The target is the flagellar FliJ protein from Burkholderiales.

Target sequence: MTYNNTLSPQRLETLQTLHTQAVEASQNAGQLVGKQQEVLRSAQAKLEQLQSYAAQYREQMQTLGSAGTAWSQVRDLRGFVDRIEAAITAQQAELNRQQQLLAELTAQWGATRQREKAFEVLIDQHQAQSRQGQKVSALKNLQEWAVRRASQFLPSSQQRSDF

Starting binder sequence: MEEEKKEIEEAIELLKEIAEKHPEYAEPAKILISLIEEIRRFAKNPSEALELALILLDTFLSSPGFNSKAFEEVKKKIEEILARSQ

In silico complex, binder last:
Amino acid sequence: MTYNNTLSPQRLETLQTLHTQAVEASQNAGQLVGKQQEVLRSAQAKLEQLQSYAAQYREQMQTLGSAGTAWSQVRDLRGFVDRIEAAITAQQAELNRQQQLLAELTAQWGATRQREKAFEVLIDQHQAQSRQGQKVSALKNLQEWAVRRASQFLPSSQQRSDF
Amino acid sequence: MEEEKKEIEEAIELLKEIAEKHPEYAEPAKILISLIEEIRRFAKNPSEALELALILLDTFLSSPGFNSKAFEEVKKKIEEILARSQ
């Protein structure tokens, strides 16, 4: 009546259920990482656009200054470039925040992958122990059969084995 | 060039209409008009002016503590105009 809980069919079903849940959690966490990578790519593209515009208008400001352009035009363009620079600073802070979130989600995804692998190992161990138990039982049955067959060929013990 | 100039004028008129008819969007619409007017002084073409204005608006909307649903609605309408012209 007493089950070996290490090798029970109920333990295998439990491990398989936990593994299925771990796979689903890993897939969900991986989807979050993928979505965050898209957010990060978009944030980086916006930063590059701002930097490109800043470079363009800085060059325009140098050209106007060299041509002897009115001070008010250079002043106004300088103020405009300063606004773009402020946006670059703000976008760099946002990019850093999104990178930190990606690192957190990636670590969470890694943890779900480790849990998934842990259940795979436990399932493999259970199945290997089950196969070893089947070998021991088969060997025991073969030994009992062989004893019965040997008793059948010995003068006084053969008929006893047939029972 | 004439078609591009029409785009920025169309965007400004849309923003003025939004500001007049929708008090909840009036302030973001006026801010975006001001940005577009400033940018058009230095931009190579009207599409660049609209693109940069949207980028600047979006950058400030992403800042912590500066989040307005009204700005998102105005931004979306201008993005529709820009997409239509491409």

Every structure here is computed rather than measured, as is every effect, which reflects how a prediction model rates the interface.

## Positions 39 and 42

What happens if the binder's second helix takes isoleucine 39 to phenylalanine and phenylalanine 42 to tyrosine? Computed binding drops sharply below the starting design, our baseline. Originally, Ile39 rests on the target's Phe80, and Phe42 lies against its Tyr57, Asp76, Leu77 and Phe80. Added bulk or a buried hydroxyl might disturb this largely hydrophobic patch, but the model cannot place the variant reliably.

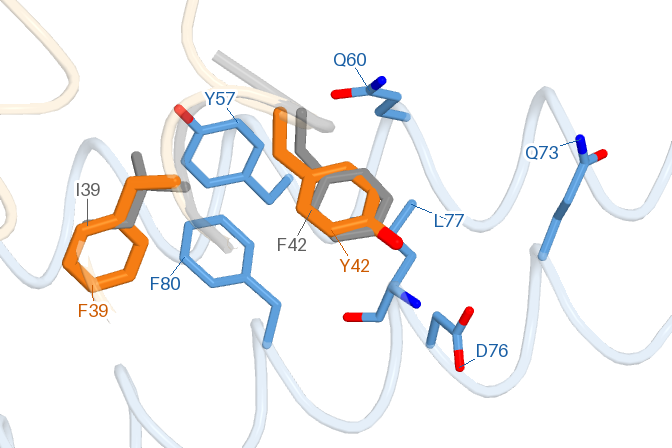
Phenylalanine 42 to tyrosine and isoleucine 39 to phenylalanine near Tyr57, Leu77 and Phe80, with old side chains gray, new ones orange and target residues blue. Dashes in these pictures mark polar contacts in a single prediction; the text follows the consensus of the predictions, so the two can differ.

## Positions 55 and 58

How about isoleucine 55 to histidine and aspartate 58 to glutamate, in the third helix? The design scores far below the baseline, and its placement is uncertain. Ile55 normally nestles against the target's Lys46, Gln49 and Leu50, while Asp58 forms a salt bridge with Lys46. Glutamate keeps the charge, so the polar histidine is a plausible, though untested, cause.

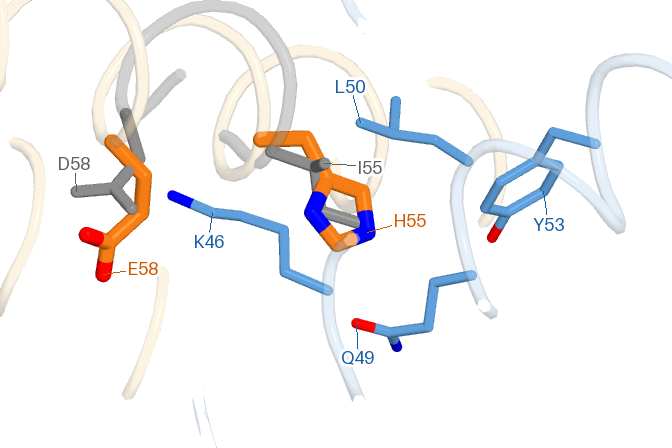
Isoleucine 55 to histidine and aspartate 58 to glutamate, overlaid on the baseline pose near target Lys46 and Leu50.

## Methionine and glutamate

Can the binder accept isoleucine 39 to methionine with phenylalanine 42 to glutamate? It is predicted to bind much more weakly, with no dependable pose. Glutamate would replace an aromatic ring with a negative charge beside the target's Asp76, probably both sacrificing packing and adding repulsion.

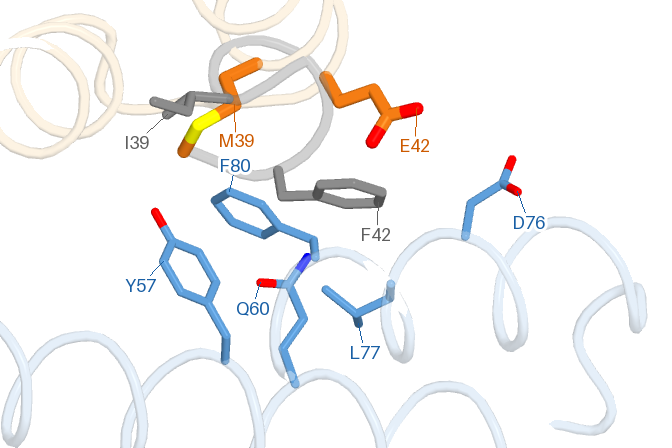
Phenylalanine 42 to glutamate and isoleucine 39 to methionine, overlaid on the baseline pose near target Asp76 and Phe80.

## Around the loop

What follows from isoleucine 39 to valine, alanine 43 to glutamate and glutamate 48 to aspartate? Computed binding goes down steeply, leaving the pose unresolved. The loop's Ala43 only grazes target Tyr57, but Glu48 leans on target Tyr53 and hydrogen-bonds to Gln56 and Tyr57. The shorter aspartate may not reach those partners.

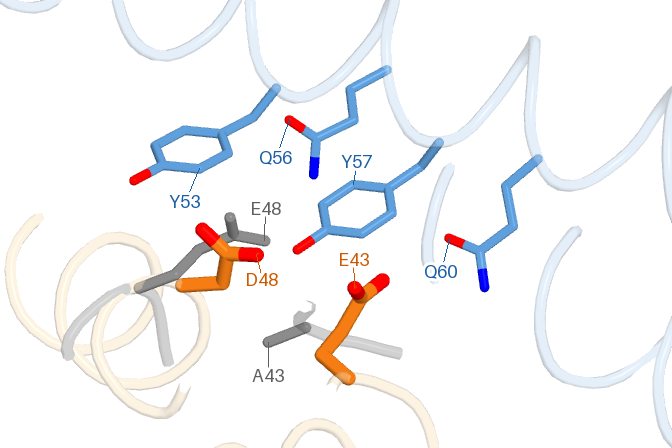
Glutamate 48 to aspartate and alanine 43 to glutamate, overlaid on the baseline pose near target Tyr53, Gln56 and Tyr57.

## Positions 42 and 62

And phenylalanine 42 to asparagine with serine 62 to arginine? The pair is predicted to be deleterious. Ser62 has only glancing contact with the target's Lys46 and Glu94, whereas Phe42 is well packed. No trustworthy pose emerges, but a small amide seems a poor replacement for that ring.

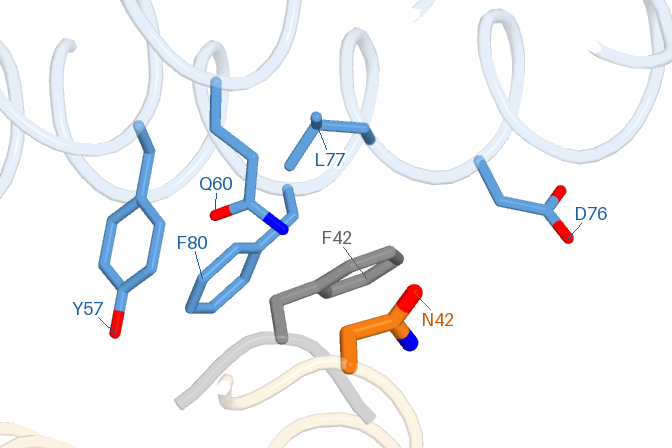
Phenylalanine 42 to asparagine, overlaid on the baseline pose near target Leu77 and Phe80.

## Positions 38, 52 and 63

Is there room for glutamate 38 to tyrosine and leucine 52 to phenylalanine, alongside serine 63 to glycine? This design lands far below the baseline, without a convincing pose. Tyrosine cannot preserve Glu38's salt bridge to target Arg83, and phenylalanine may crowd the target's Tyr53, Tyr57 and Phe80, where Leu52 sits. Ser63 has no consistent contact to lose.

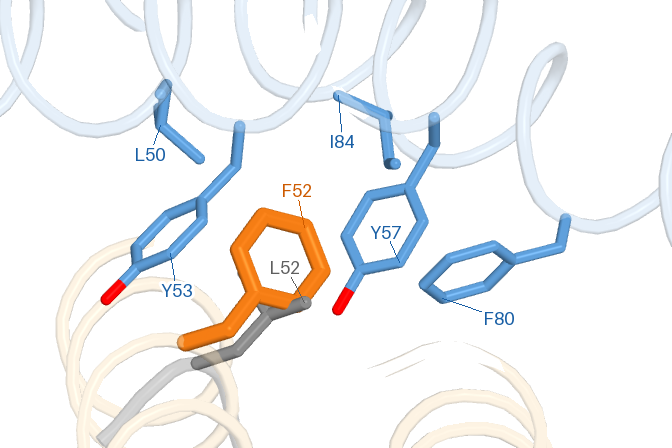
Leucine 52 to phenylalanine among target Tyr53, Tyr57 and Phe80.

## Along the second helix

What do isoleucine 31 to glutamate, leucine 35 to alanine and isoleucine 39 to alanine do together? Computed binding goes up greatly, and this becomes the baseline. Neither Ile31 nor Leu35 held a steady contact; now Glu31 makes a backbone hydrogen bond with target Arg83, and Ala35 packs against that arginine. Ala39 merely brushes target Phe80, which gains the binder's Leu56 as a partner. Smaller side chains may let the helices settle closer, though no single substitution can take the credit.

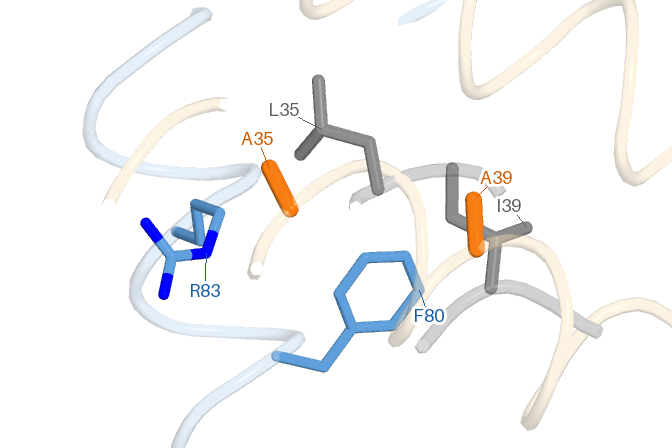
Leucine 35 to alanine and isoleucine 39 to alanine beside target Phe80 and Arg83.

## Positions 48 and 55

Where do glutamate 48 to tyrosine and isoleucine 55 to glutamine leave us? Predicted binding is much weaker, and the model finds no firm arrangement. The design gives up both the carboxylate that hydrogen-bonds to target Gln56 and Tyr57 and the hydrophobic side chain against target Leu50. Either loss could matter.

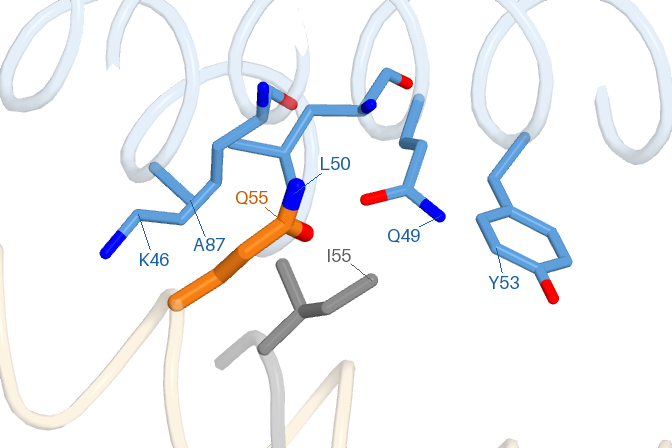
Isoleucine 55 to glutamine, overlaid on the baseline pose near target Lys46, Gln49 and Leu50.

## Positions 31, 38 and 39

Suppose we make glutamate 31 to alanine, glutamate 38 to serine and alanine 39 to glycine? The combination is predicted to be strongly deleterious, with the pose in doubt. Both acids facing target Arg83 disappear, as does Glu38's packing on target Phe80. Glycine may also loosen the helix.

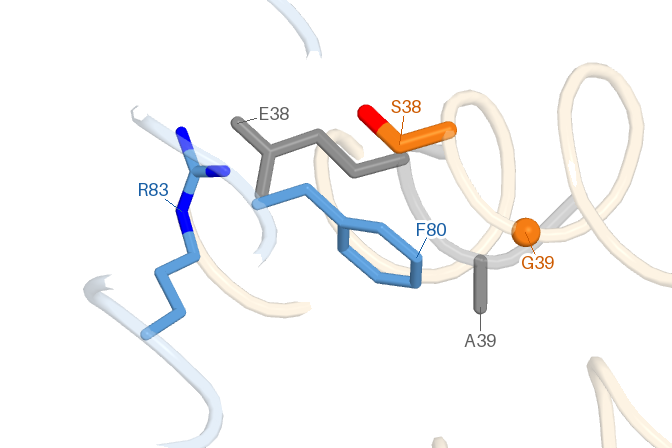
Glutamate 38 to serine and alanine 39 to glycine near target Phe80 and Arg83.

## Positions 51 and 52

What about glutamate 51 to asparagine and leucine 52 to valine? The design is predicted to bind more tightly, and both substitutions enter the baseline. Glu51 packed on target Tyr53 and hydrogen-bonded to it and Gln49, whereas Asn51 hardly reaches Tyr53. Val52 keeps leucine's contacts with target Tyr53 and Phe80 but leaves Tyr57. These diminished contacts do not explain the gain.

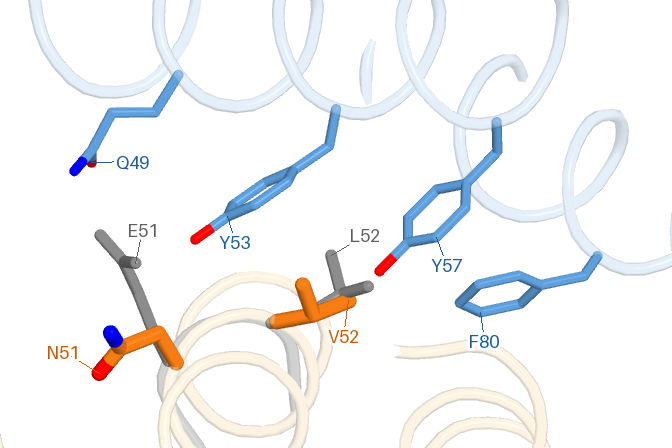
Leucine 52 to valine and glutamate 51 to asparagine beside target Gln49, Tyr53 and Phe80.

## Positions 48 and 59

How does the binder fare with glutamate 48 to serine and threonine 59 to valine? It scores below the baseline. Val59 retains threonine's contact with target Ala87 and adds Gln91, while target Lys46 trades packing with Ile55 for packing with Asp58. Ser48, however, loses the hydrogen bonds to target Gln56 and Tyr57 and scarcely meets Tyr53, which may outweigh the additions.

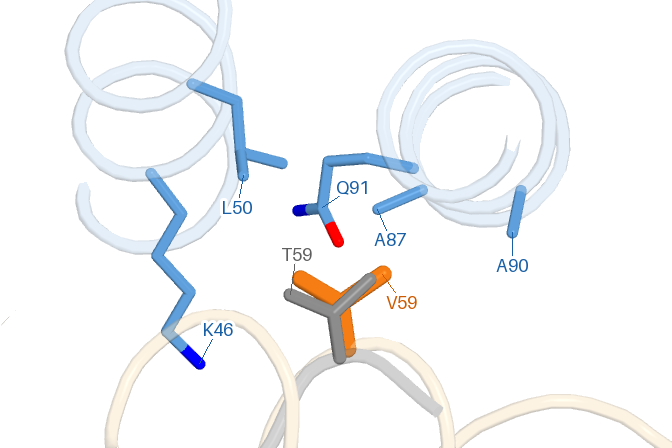
Threonine 59 to valine near target Ala87 and Gln91.

## Positions 42, 56 and 60

What comes of phenylalanine 42 to arginine, leucine 56 to phenylalanine and phenylalanine 60 to tyrosine? Computed binding falls a long way, and no reliable complex appears. In the baseline, Leu56 fits against the target's Phe80 and Ile84, and Phe60 covers its Arg83, Ala86 and Ala87. Larger groups may not fit there, and although Arg42 could pair with target Asp76, it would bring charge against Leu77 and Phe80.

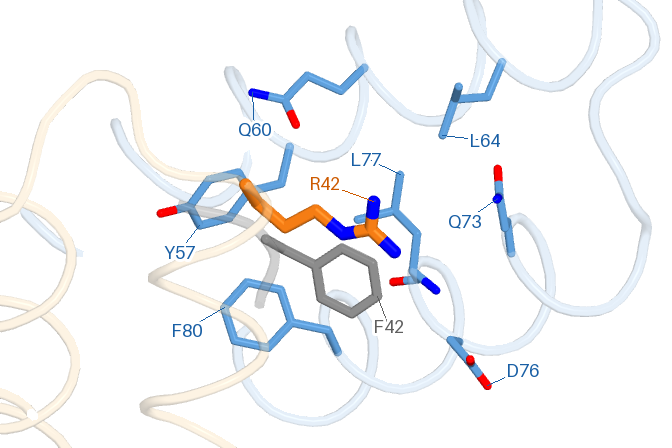
Phenylalanine 42 to arginine near target Asp76, Leu77 and Phe80.

## Positions 38 and 55

Do glutamate 38 to aspartate and isoleucine 55 to leucine make a difference? They are predicted to be neutral, so the baseline stands. Asp38 still packs on target Phe80 and forms the salt bridge with Arg83. Leu55, like isoleucine, meets target Lys46, Gln49, Leu50 and Tyr53. Preserving charge and hydrophobic bulk seems sufficient, even though the binder's Leu56 slips off Phe80.

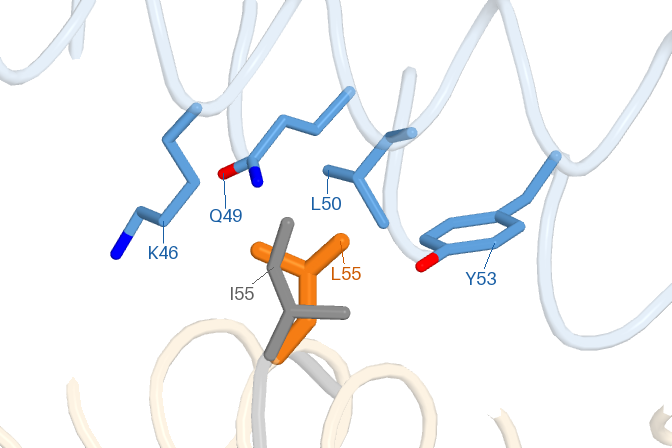
Isoleucine 55 to leucine against target Lys46, Gln49, Leu50 and Tyr53.

## Positions 35, 48 and 55

Now, what of alanine 35 to valine, glutamate 48 to glycine and isoleucine 55 to serine? The design is predicted to bind far more weakly and cannot be positioned with confidence. Valine might crowd target Arg83, while glycine and serine strip away side chains that rested on target Tyr53.

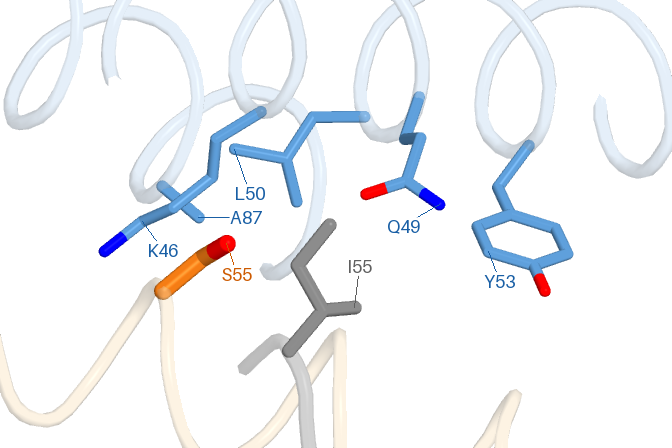
Isoleucine 55 to serine, overlaid on the baseline pose near target Leu50 and Tyr53.

## Positions 31, 38 and 60

What changes with glutamate 31 to glutamine, glutamate 38 to phenylalanine and phenylalanine 60 to methionine? Computed binding goes down heavily. Baseline Glu31 and Glu38 both form salt bridges with target Arg83, but Gln31 only skims it, and Phe38 lies on target Asp76 and Phe80. Met60 finds no steady partner, Ala35 leaves Arg83, and Phe42 exchanges Asp76 and Phe80 for target Tyr57. Abandoning the arginine probably accounts for much of the decline.

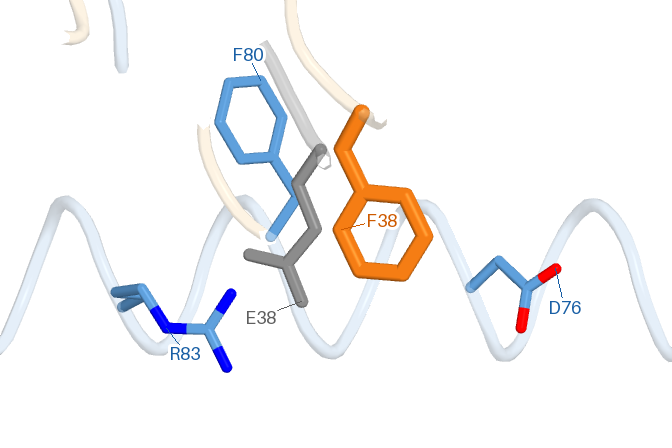
Glutamate 38 to phenylalanine near target Asp76, Phe80 and Arg83.

## Positions 38 and 44

What is the effect of glutamate 38 to leucine with lysine 44 to glutamate? The result scores below the baseline. Loop residue 44 only grazes target Gln56 either way. Leu38 keeps the packing on target Phe80 but loses the Arg83 salt bridge, the likelier cause. The binder's Ser34 gains a hydrogen bond to Arg83 and Ala39 settles onto Phe80, yet Ala35 and Phe60 lose their packing on Arg83, and Leu56 on Phe80.

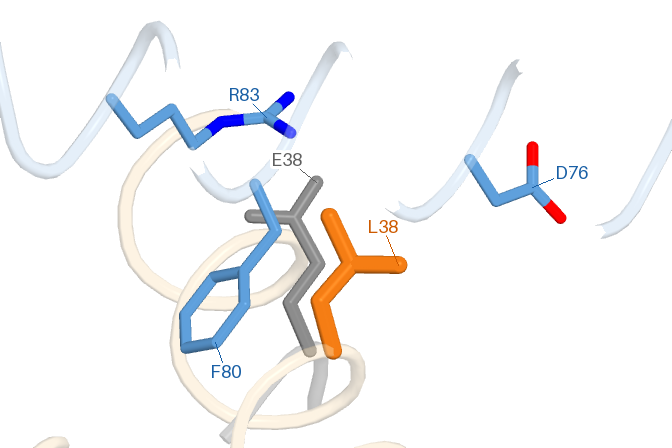
Glutamate 38 to leucine near target Phe80 and Arg83.

## What the target wants

The best design carries isoleucine 31 to glutamate, leucine 35 to alanine, isoleucine 39 to alanine, glutamate 51 to asparagine and leucine 52 to valine. It scores far above the start, with a confidently predicted interface.

Final binder sequence: MEEEKKEIEEAIELLKEIAEKHPEYAEPAKELISAIEEARRFAKNPSEALNVALILLDTFLSSPGFNSKAFEEVKKKIEEILARSQ

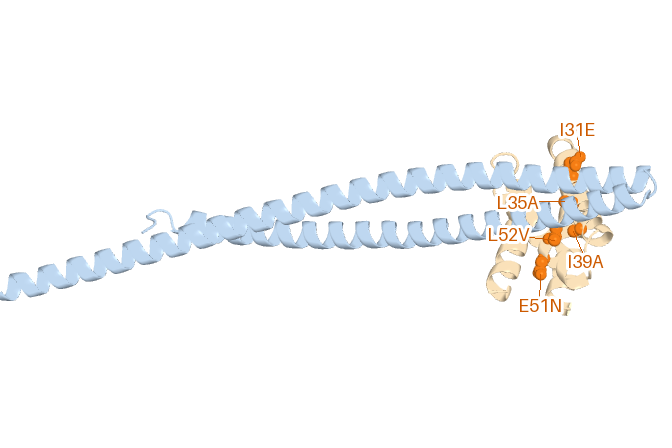
The final complex, with the target pale blue, the binder pale orange and side chains that differ from the start as orange spheres.

The predictions favor a hydrophobic center, with the binder's Phe42, Val52 and Leu56 around target Phe80, isoleucine or leucine at 55 against target Leu50 and Tyr53, and Phe60 and Thr59 over target Ala87. Alanine at binder positions 35 and 39 suits this arrangement.

Around that center, they favor complementary polar groups: Glu31 and an acid at 38 for target Arg83, Arg41 for target Asp76, Asp58 for target Lys46, and full-length Glu48 for target Gln56 and Tyr57.

Designs fare worse in the predictions when they remove the acid at 38, replace Glu48 or Phe42, or put a polar side chain at 55. Because substitutions always came in groups, these preferences are inferred from recurring patterns.